# Side-chain swaps in a nanobody against a Marinobacter CI repressor-like protein

The site on this bacteriophage CI repressor-like protein from Marinobacter presents a mixed surface. Its helices and loops place leucines and a tryptophan next to acidic and basic side chains, so a binder has to cover nonpolar groups while accommodating charges that are costly to remove from water.

Target sequence: MNSMSSEVDTVLSRMKKIFGVERDADLARALAISPQTLSSWRQRAAVPYALCAECAKTKGASLDWLLYGEGHMMRDKSASPATFNPNATGEDSVIRMQIYEILESLPHEDLEDILSEAAHRQRLRALEHRFETLQAQFFDNQESEGSMPSKKTA

Starting nanobody (VHH): EVQLVESGGGLVQPGGSLTLSCAASGSPVLILKMAWYRQAPGKKRELVAEIGFLGEIEYMDSVKGRFTISRDNAKNSVYLQMNSLRAEDTAVYYCAADLLGDDGRSSLHWGQGTLVTVSS

Predicted complex (target, then binder):
């Protein structure tokens, strides 16, 4: 079993806690999806980050707790799951650990400043990503012909 | 393949009302969000309202109190009730849906749009 498979199993287990259910069949029912869809995510070791973000937002749960088991299950009012970047997983884990180690050595006032800047930048990134995605799909619909630059649709 | 089909656009006088409908055909795994966007000539497309699969709703400020979004999950449909229409609401209205796949990834899909014209 690879680490990605263990990660999705753990995330789905925490998802069941957010919905107050114990079995996959009950989770699938609560999400209005087939049990085969849940099985497919486990088989592919695919964490459904977008679903997790929506569920955490709606249920008032911490996305960090849901994805990583870190912190409290319920969201602090000062934190926003809307700033979560679904691409911030395995490839960024080394960088995240390095940042964590640096933060452990910093005084409290520096941590507050860093937190403020990081939260602001993450919000701006989320807005930019949303606009870029919408613009790419709009321009694809508007283009009648032509020289084809690289596309960012997916 | 999921397709989004809008309906309900048309010509209406200021102060009038219209109901827009959008149905998702096909067999999506889960529609995370459905939304209405609009685009007036020469302007950027803007989010008007969105509704999530658990019922959470957001509106742009200029339509709050006049527009109501609702969702029928059994029909994979979203509706936009537009009341107290103004000339500034004139635009092509687009349905959008954020669809979750069996690979855990989501993708945004668009309808072809329906024209709403508010004019005396």

Residues are numbered sequentially along each chain, not by an antibody scheme, and belong to the binder unless labelled as the target's. All structures and effects described here come from computation, and none has been measured experimentally. Each trial modifies the working design, the best-ranked sequence up to that point.

## Trial 1: V29Y, E50T, F53M and G101W

Together, V29Y, E50T, F53M and G101W rank worse than the starting design and are not kept. Originally, V29 in CDR1 rests on target T37, F53 in CDR2 lies against target L31, L51, E54 and C55, and G101 in CDR3 makes a backbone hydrogen bond with target W41. E50 has no consistent partner. The variant cannot be placed reliably, and no single swap can be blamed.

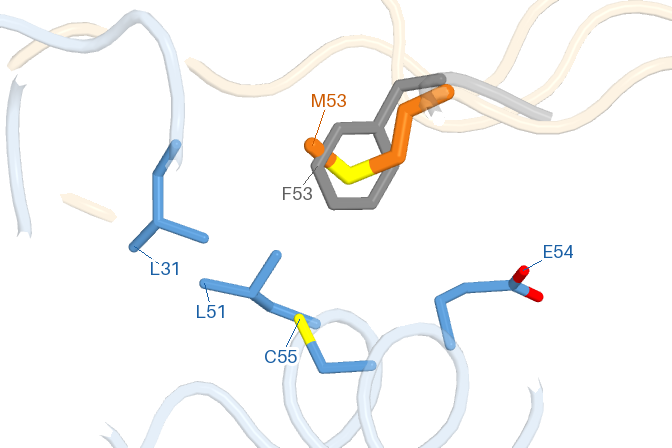
F53M, with the variant laid onto the earlier pose, showing the old side chain in gray, the new one in orange and target L31, L51, E54 and C55 in blue. In every panel, a dashed line is a polar contact in that particular model; a bond that most other predictions lack is treated as absent in the text.

## Trial 2: K33R

The CDR1 swap K33R is predicted to be tolerated, without a gain, so lysine stays. Both side chains form a salt bridge with target E54. Arginine also brings its charge near the positive target K57, and the binder shifts and loses the hydrogen bond between G101 and target W41. The preserved charge pair may be why the ranking holds.

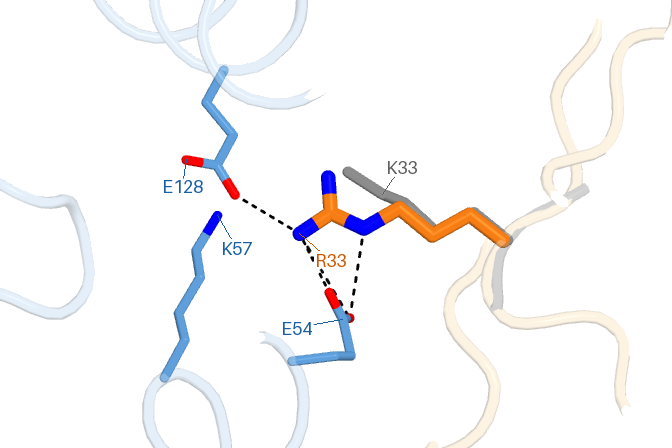
K33R with target E54, K57 and E128, the old binder laid onto the new pose.

## Trial 3: F53Y

F53Y ranks worse and is discarded. Phenylalanine occupies a largely nonpolar patch formed by target L31, L51, E54 and C55, whereas the tyrosine variant has no dependable pose. Tyrosine adds only a hydroxyl, which plausibly lacks either room or a hydrogen-bond partner here.

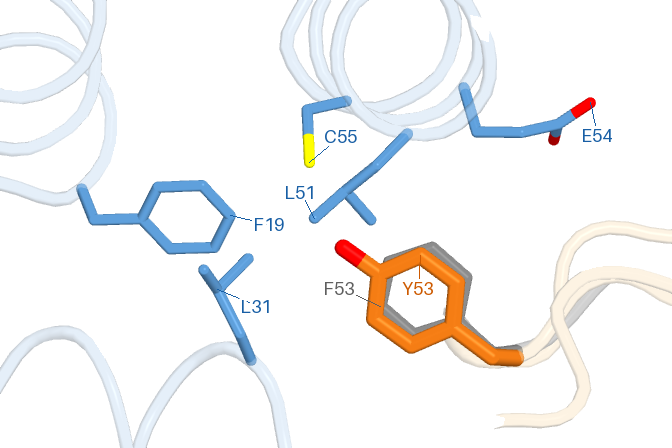
F53Y among target F19, L31, L51, E54 and C55.

## Trial 4: L100I, G101A, D102E and D103Y

Rewriting CDR3 with L100I, G101A, D102E and D103Y is predicted to be damaging, and the original loop stays. In that loop, L100 contacts target W41 and L51, G101 and D102 make backbone hydrogen bonds to target W41, and D102 makes another to target S40. Target R44 forms a salt bridge with D102 and lies against D103. The variant's placement is uncertain, so it is unclear which change matters.

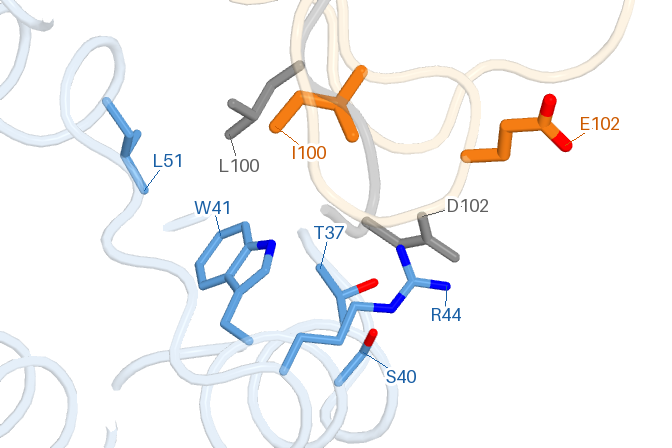
D102E and L100I, overlaid on the earlier pose, with target T37, S40, W41, R44 and L51.

## Trial 5: D103W

D103W is predicted to destabilize the complex and is dropped. The aspartate sits against target R44, while no reliable arrangement emerges with tryptophan. A small, negative side chain may suit the neighborhood of this arginine better than a bulky ring does.

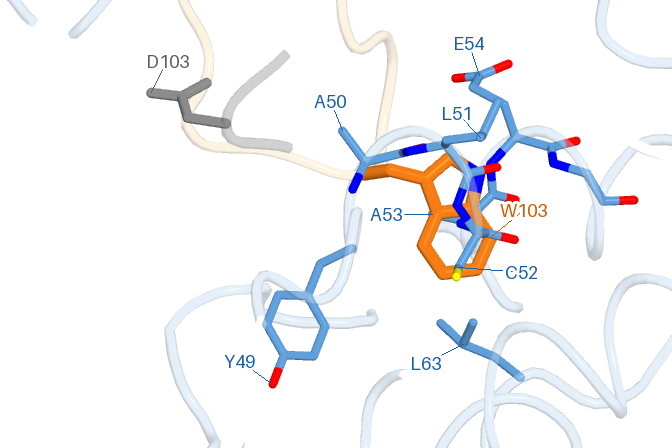
D103W, overlaid on the earlier pose, with target Y49 through C55 and L63.

## Trial 6: G101Y

With G101Y, the design ranks about the same, and glycine is retained. The pose shifts, and the backbone hydrogen bond to target W41 gives way to a glancing contact with that residue. Position 101 apparently accepts a large side chain but offers it little surface to cover.

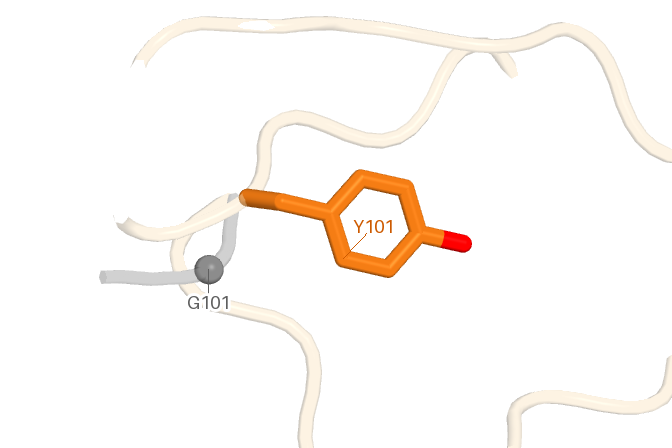
G101Y, with no target residue close enough to be drawn.

## Trial 7: G104Y

The CDR3 swap G104Y ranks worse and is set aside. Glycine lies just within reach of target W41, V47, P48 and Y49, and the tyrosine variant cannot be positioned with confidence. The ring may be too large for the space between the loop and these residues.

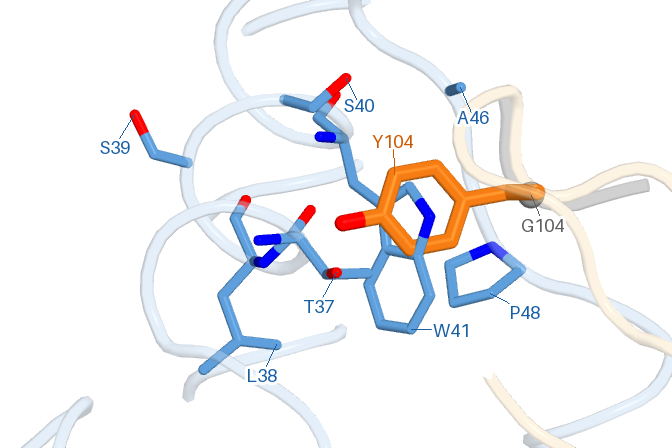
G104Y, overlaid on the earlier pose, with target T37 through W41, A46 and P48.

## Trial 8: L100A

L100A is predicted to be damaging, so leucine remains. Its side chain spans target W41 and L51, and shortening it to a methyl group leaves the pose unresolved. The likely cost is the loss of nonpolar surface buried against those two residues.

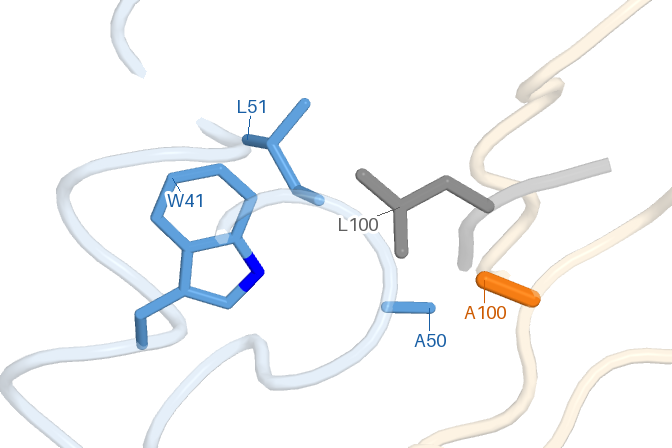
L100A beside target W41, A50 and L51.

## Trial 9: G104A

G104A ranks better and enters the working design. Where glycine only grazes the surface, alanine nestles against target W41, A46 and P48. The binder shifts and the salt bridge from D102 to target R44 is lost, but the added packing appears to outweigh this. Read alongside trial 7, the result suggests a recess that fits a methyl group but not an aromatic ring.

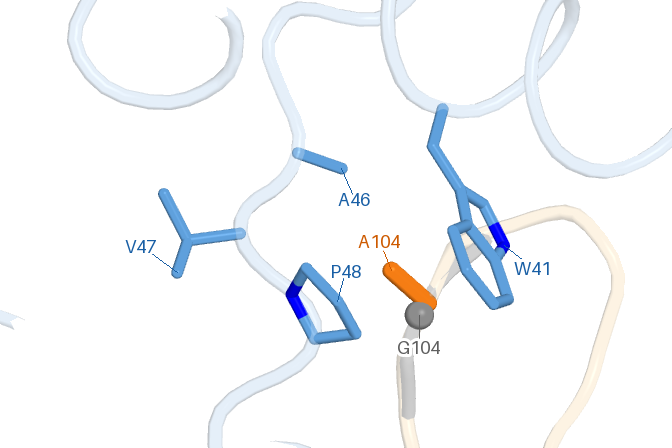
G104A with target W41, A46, V47 and P48.

## Trial 10: V29A, K33R, E56D and L99V

The combination of V29A, K33R, E56D and L99V is predicted to be advantageous, and all four swaps are carried forward. A29 only brushes target A32, I33 and T37, where valine rested on T37. R33, like the lysine before it, pairs with target E54 and lies near target K57. Position 56 trades a faint contact with target T58 for proximity to the like-charged target E54, and position 99 stays without a partner.

Elsewhere, L32 gains contact with target E54, and D102 loses its backbone hydrogen bond to target W41. These mixed changes neither explain the gain nor single out a swap.

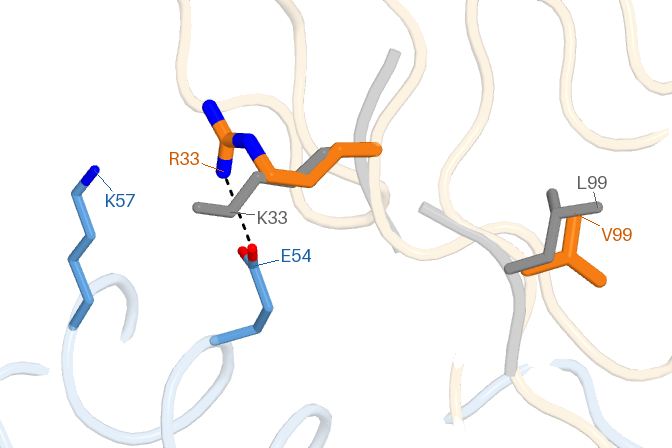
K33R and L99V, with target E54 and K57.

## Trial 11: D98F

D98F is predicted to stabilize the complex and joins the working design. The aspartate in CDR3 makes no lasting contact, whereas phenylalanine reaches target A50. The pose adjusts, and D102 regains its backbone hydrogen bond to target W41. Replacing a charge that has no partner on the target with a ring probably extends the nonpolar interface.

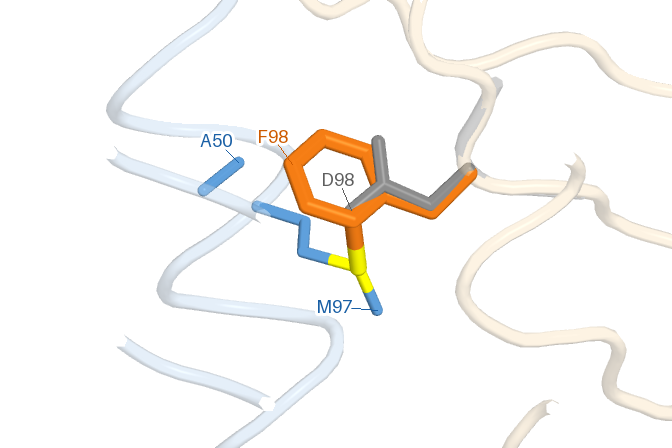
D98F with target A50 and M97, the old binder laid onto the new pose.

## Trial 12: R33Y

R33Y ranks worse, and arginine stays. It lies along target E54 and M97 and forms a salt bridge with the former, while tyrosine has no steady contact in the shifted pose. Since lysine and arginine rank alike in trial 2, positive charge seems to be the useful feature, even with target K57 nearby.

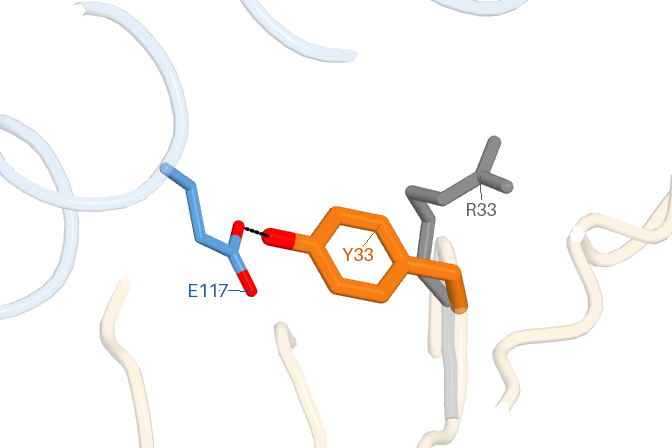
R33Y with target E117, the old binder laid onto the new pose.

## Trial 13: E50S

The CDR2 swap E50S leaves the ranking essentially unchanged and is not adopted. Glutamate only skims target S93, and serine has no regular partner. As the binder shifts, D56 gains a salt bridge with target K57 and F98 meets target V94, yet these added contacts bring no net predicted benefit.

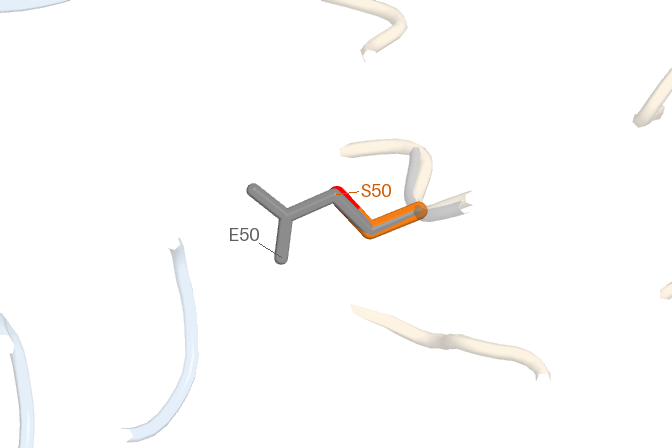
E50S, the old binder laid onto the new pose, with no target residue near enough to be drawn.

## Trial 14: R33Y, E58N, D102A and S107Y

A variant carrying R33Y, E58N, D102A and S107Y ranks far worse and is rejected. In a shifted pose, Y33 touches target E54 and hydrogen-bonds to it, but cannot form the salt bridge. A102 keeps the backbone hydrogen bond to target S40 and loses the aspartate's bonds to target T37 and W41. Positions 58 and 107 have no steady contacts before or after, and L100 gains one with target P48.

The drop exceeds that of R33Y alone. This points tentatively to the lost hydrogen bonds at position 102, although D102A is not isolated.

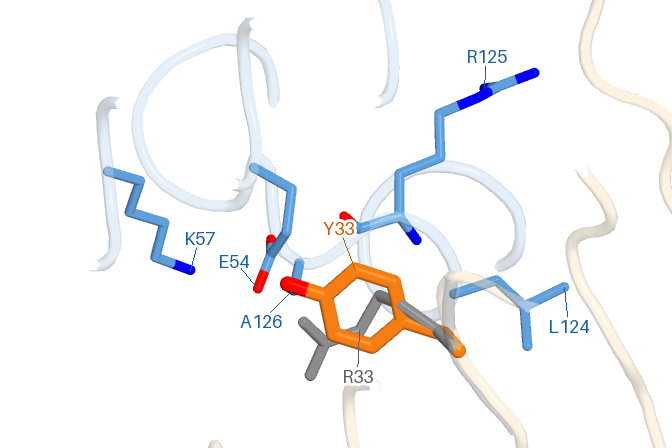
R33Y with target E54, K57, L124, R125 and A126, the old binder laid onto the new pose.

## Trial 15: L32D

L32D is predicted to be severely damaging and is not kept. This CDR1 leucine covers target A50 and L51, on the same patch that F53, F98 and L100 contact. The aspartate variant has no credible pose, probably because it removes nonpolar packing and introduces a charge close to the acidic target E54.

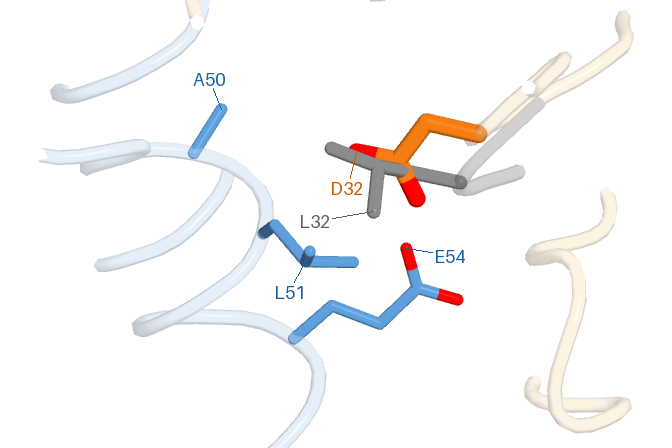
L32D beside target A50, L51 and E54.

## Trial 16: E58N

On its own, E58N is predicted to be tolerated but no better, so the working design is unchanged. Although E58 in CDR2 pairs with target K57 in the starting design, neither it nor asparagine holds a contact at this stage. The pose shifts, and S106 gains a hydrogen bond to target E101. E58N is therefore an unlikely cause of the drop in trial 14.

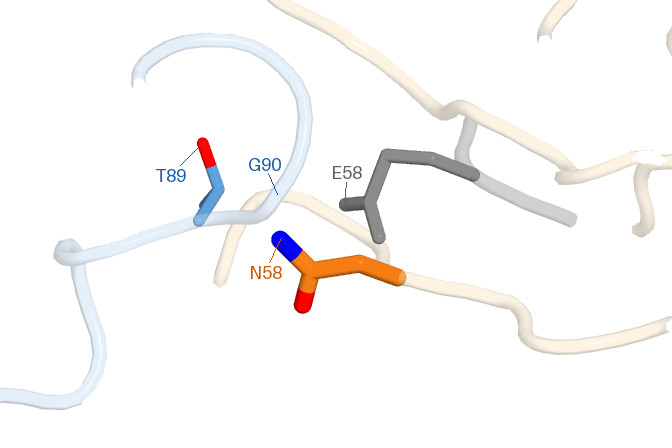
E58N with target T89 and G90.

## Trial 17: D103W

Applied to the current working design, D103W ranks far worse and is discarded. Tryptophan lies against target R44 as aspartate does, and in the shifted pose D102 even gains a backbone hydrogen bond to that arginine. The contacts alone do not account for the drop. Loss of negative charge near target R44, or added bulk, would fit both this result and trial 5.

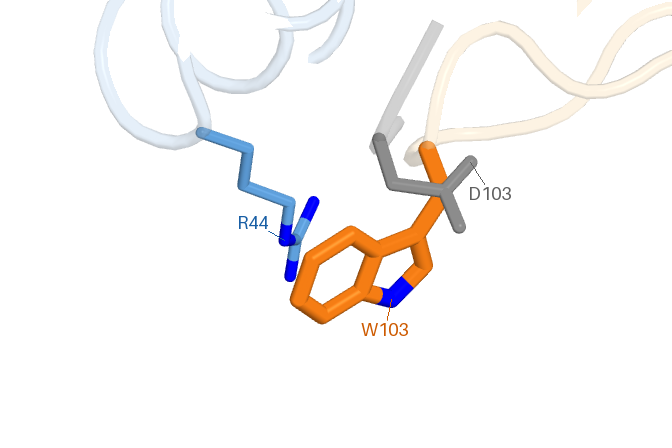
D103W beside target R44.

## Trial 18: R33Y, F53Y, F98L and D103E

R33Y, F53Y, F98L and D103E are together predicted to destabilize the complex strongly, and none is kept. Before the swaps, R33 contacts target E54 and M97, F53 target L31 and L51, F98 target A50, and D103 target R44. Afterwards there is no trustworthy pose. R33Y and F53Y each rank worse alone and probably contribute, while the effects of F98L and D103E cannot be separated.

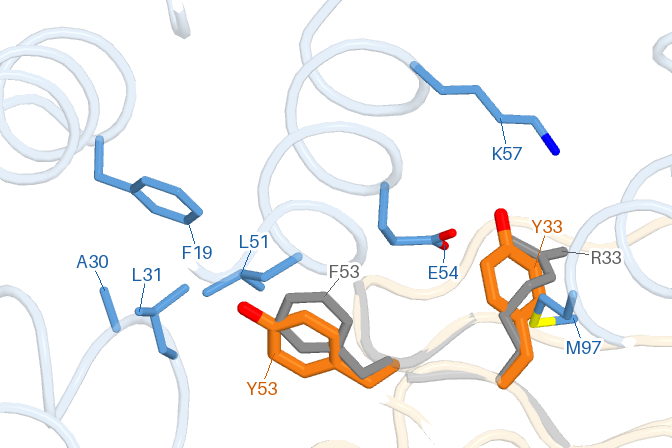
R33Y and F53Y, overlaid on the earlier pose, with target residues including L31, L51, E54, K57 and M97.

## The final design

The best design overall is the one from trial 11, carrying V29A, K33R, E56D, D98F, L99V and G104A. It ranks far better than the start, and its interface is predicted with moderate confidence.

Final sequence: EVQLVESGGGLVQPGGSLTLSCAASGSPALILRMAWYRQAPGKKRELVAEIGFLGDIEYMDSVKGRFTISRDNAKNSVYLQMNSLRAEDTAVYYCAAFVLGDDARSSLHWGQGTLVTVSS

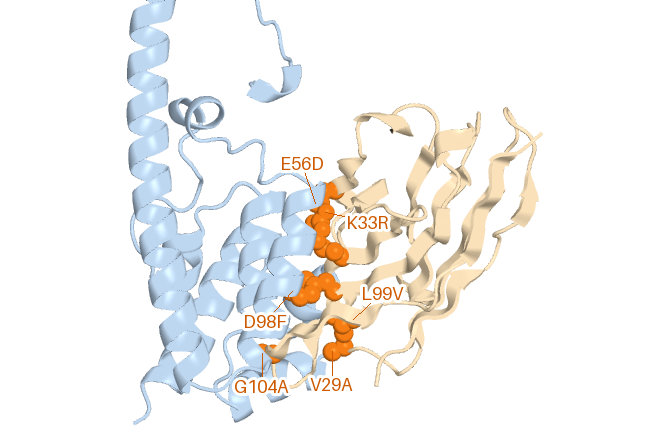
The whole final complex, with the target in pale blue, the binder in pale orange and the side chains that differ from the start as orange spheres.

## What this target wants from a binder

The predictions favor nonpolar side chains over target L31, W41, A50 and L51: leucine at binder positions 32 and 100, and phenylalanine at 53 and 98. Alanine at 104 is preferred to glycine or tyrosine beside target W41, A46 and P48. L30, L54 and framework Y37 add further packing in the model, but are untested.

Around this patch, the predictions favor lysine or arginine at 33 to pair with target E54, and aspartate at 103 beside target R44. Aspartate at 102 hydrogen-bonds to target T37, S40 and W41 and appears worth keeping, though it is changed only in combination. Positions 50, 58 and 101 tolerate the single swaps tried.

The changes to avoid, as modelled, are a negative charge at 32, tyrosine in place of the positive charge at 33, a hydroxyl on the ring at 53, truncation at 100, and large aromatic side chains at 103 or 104.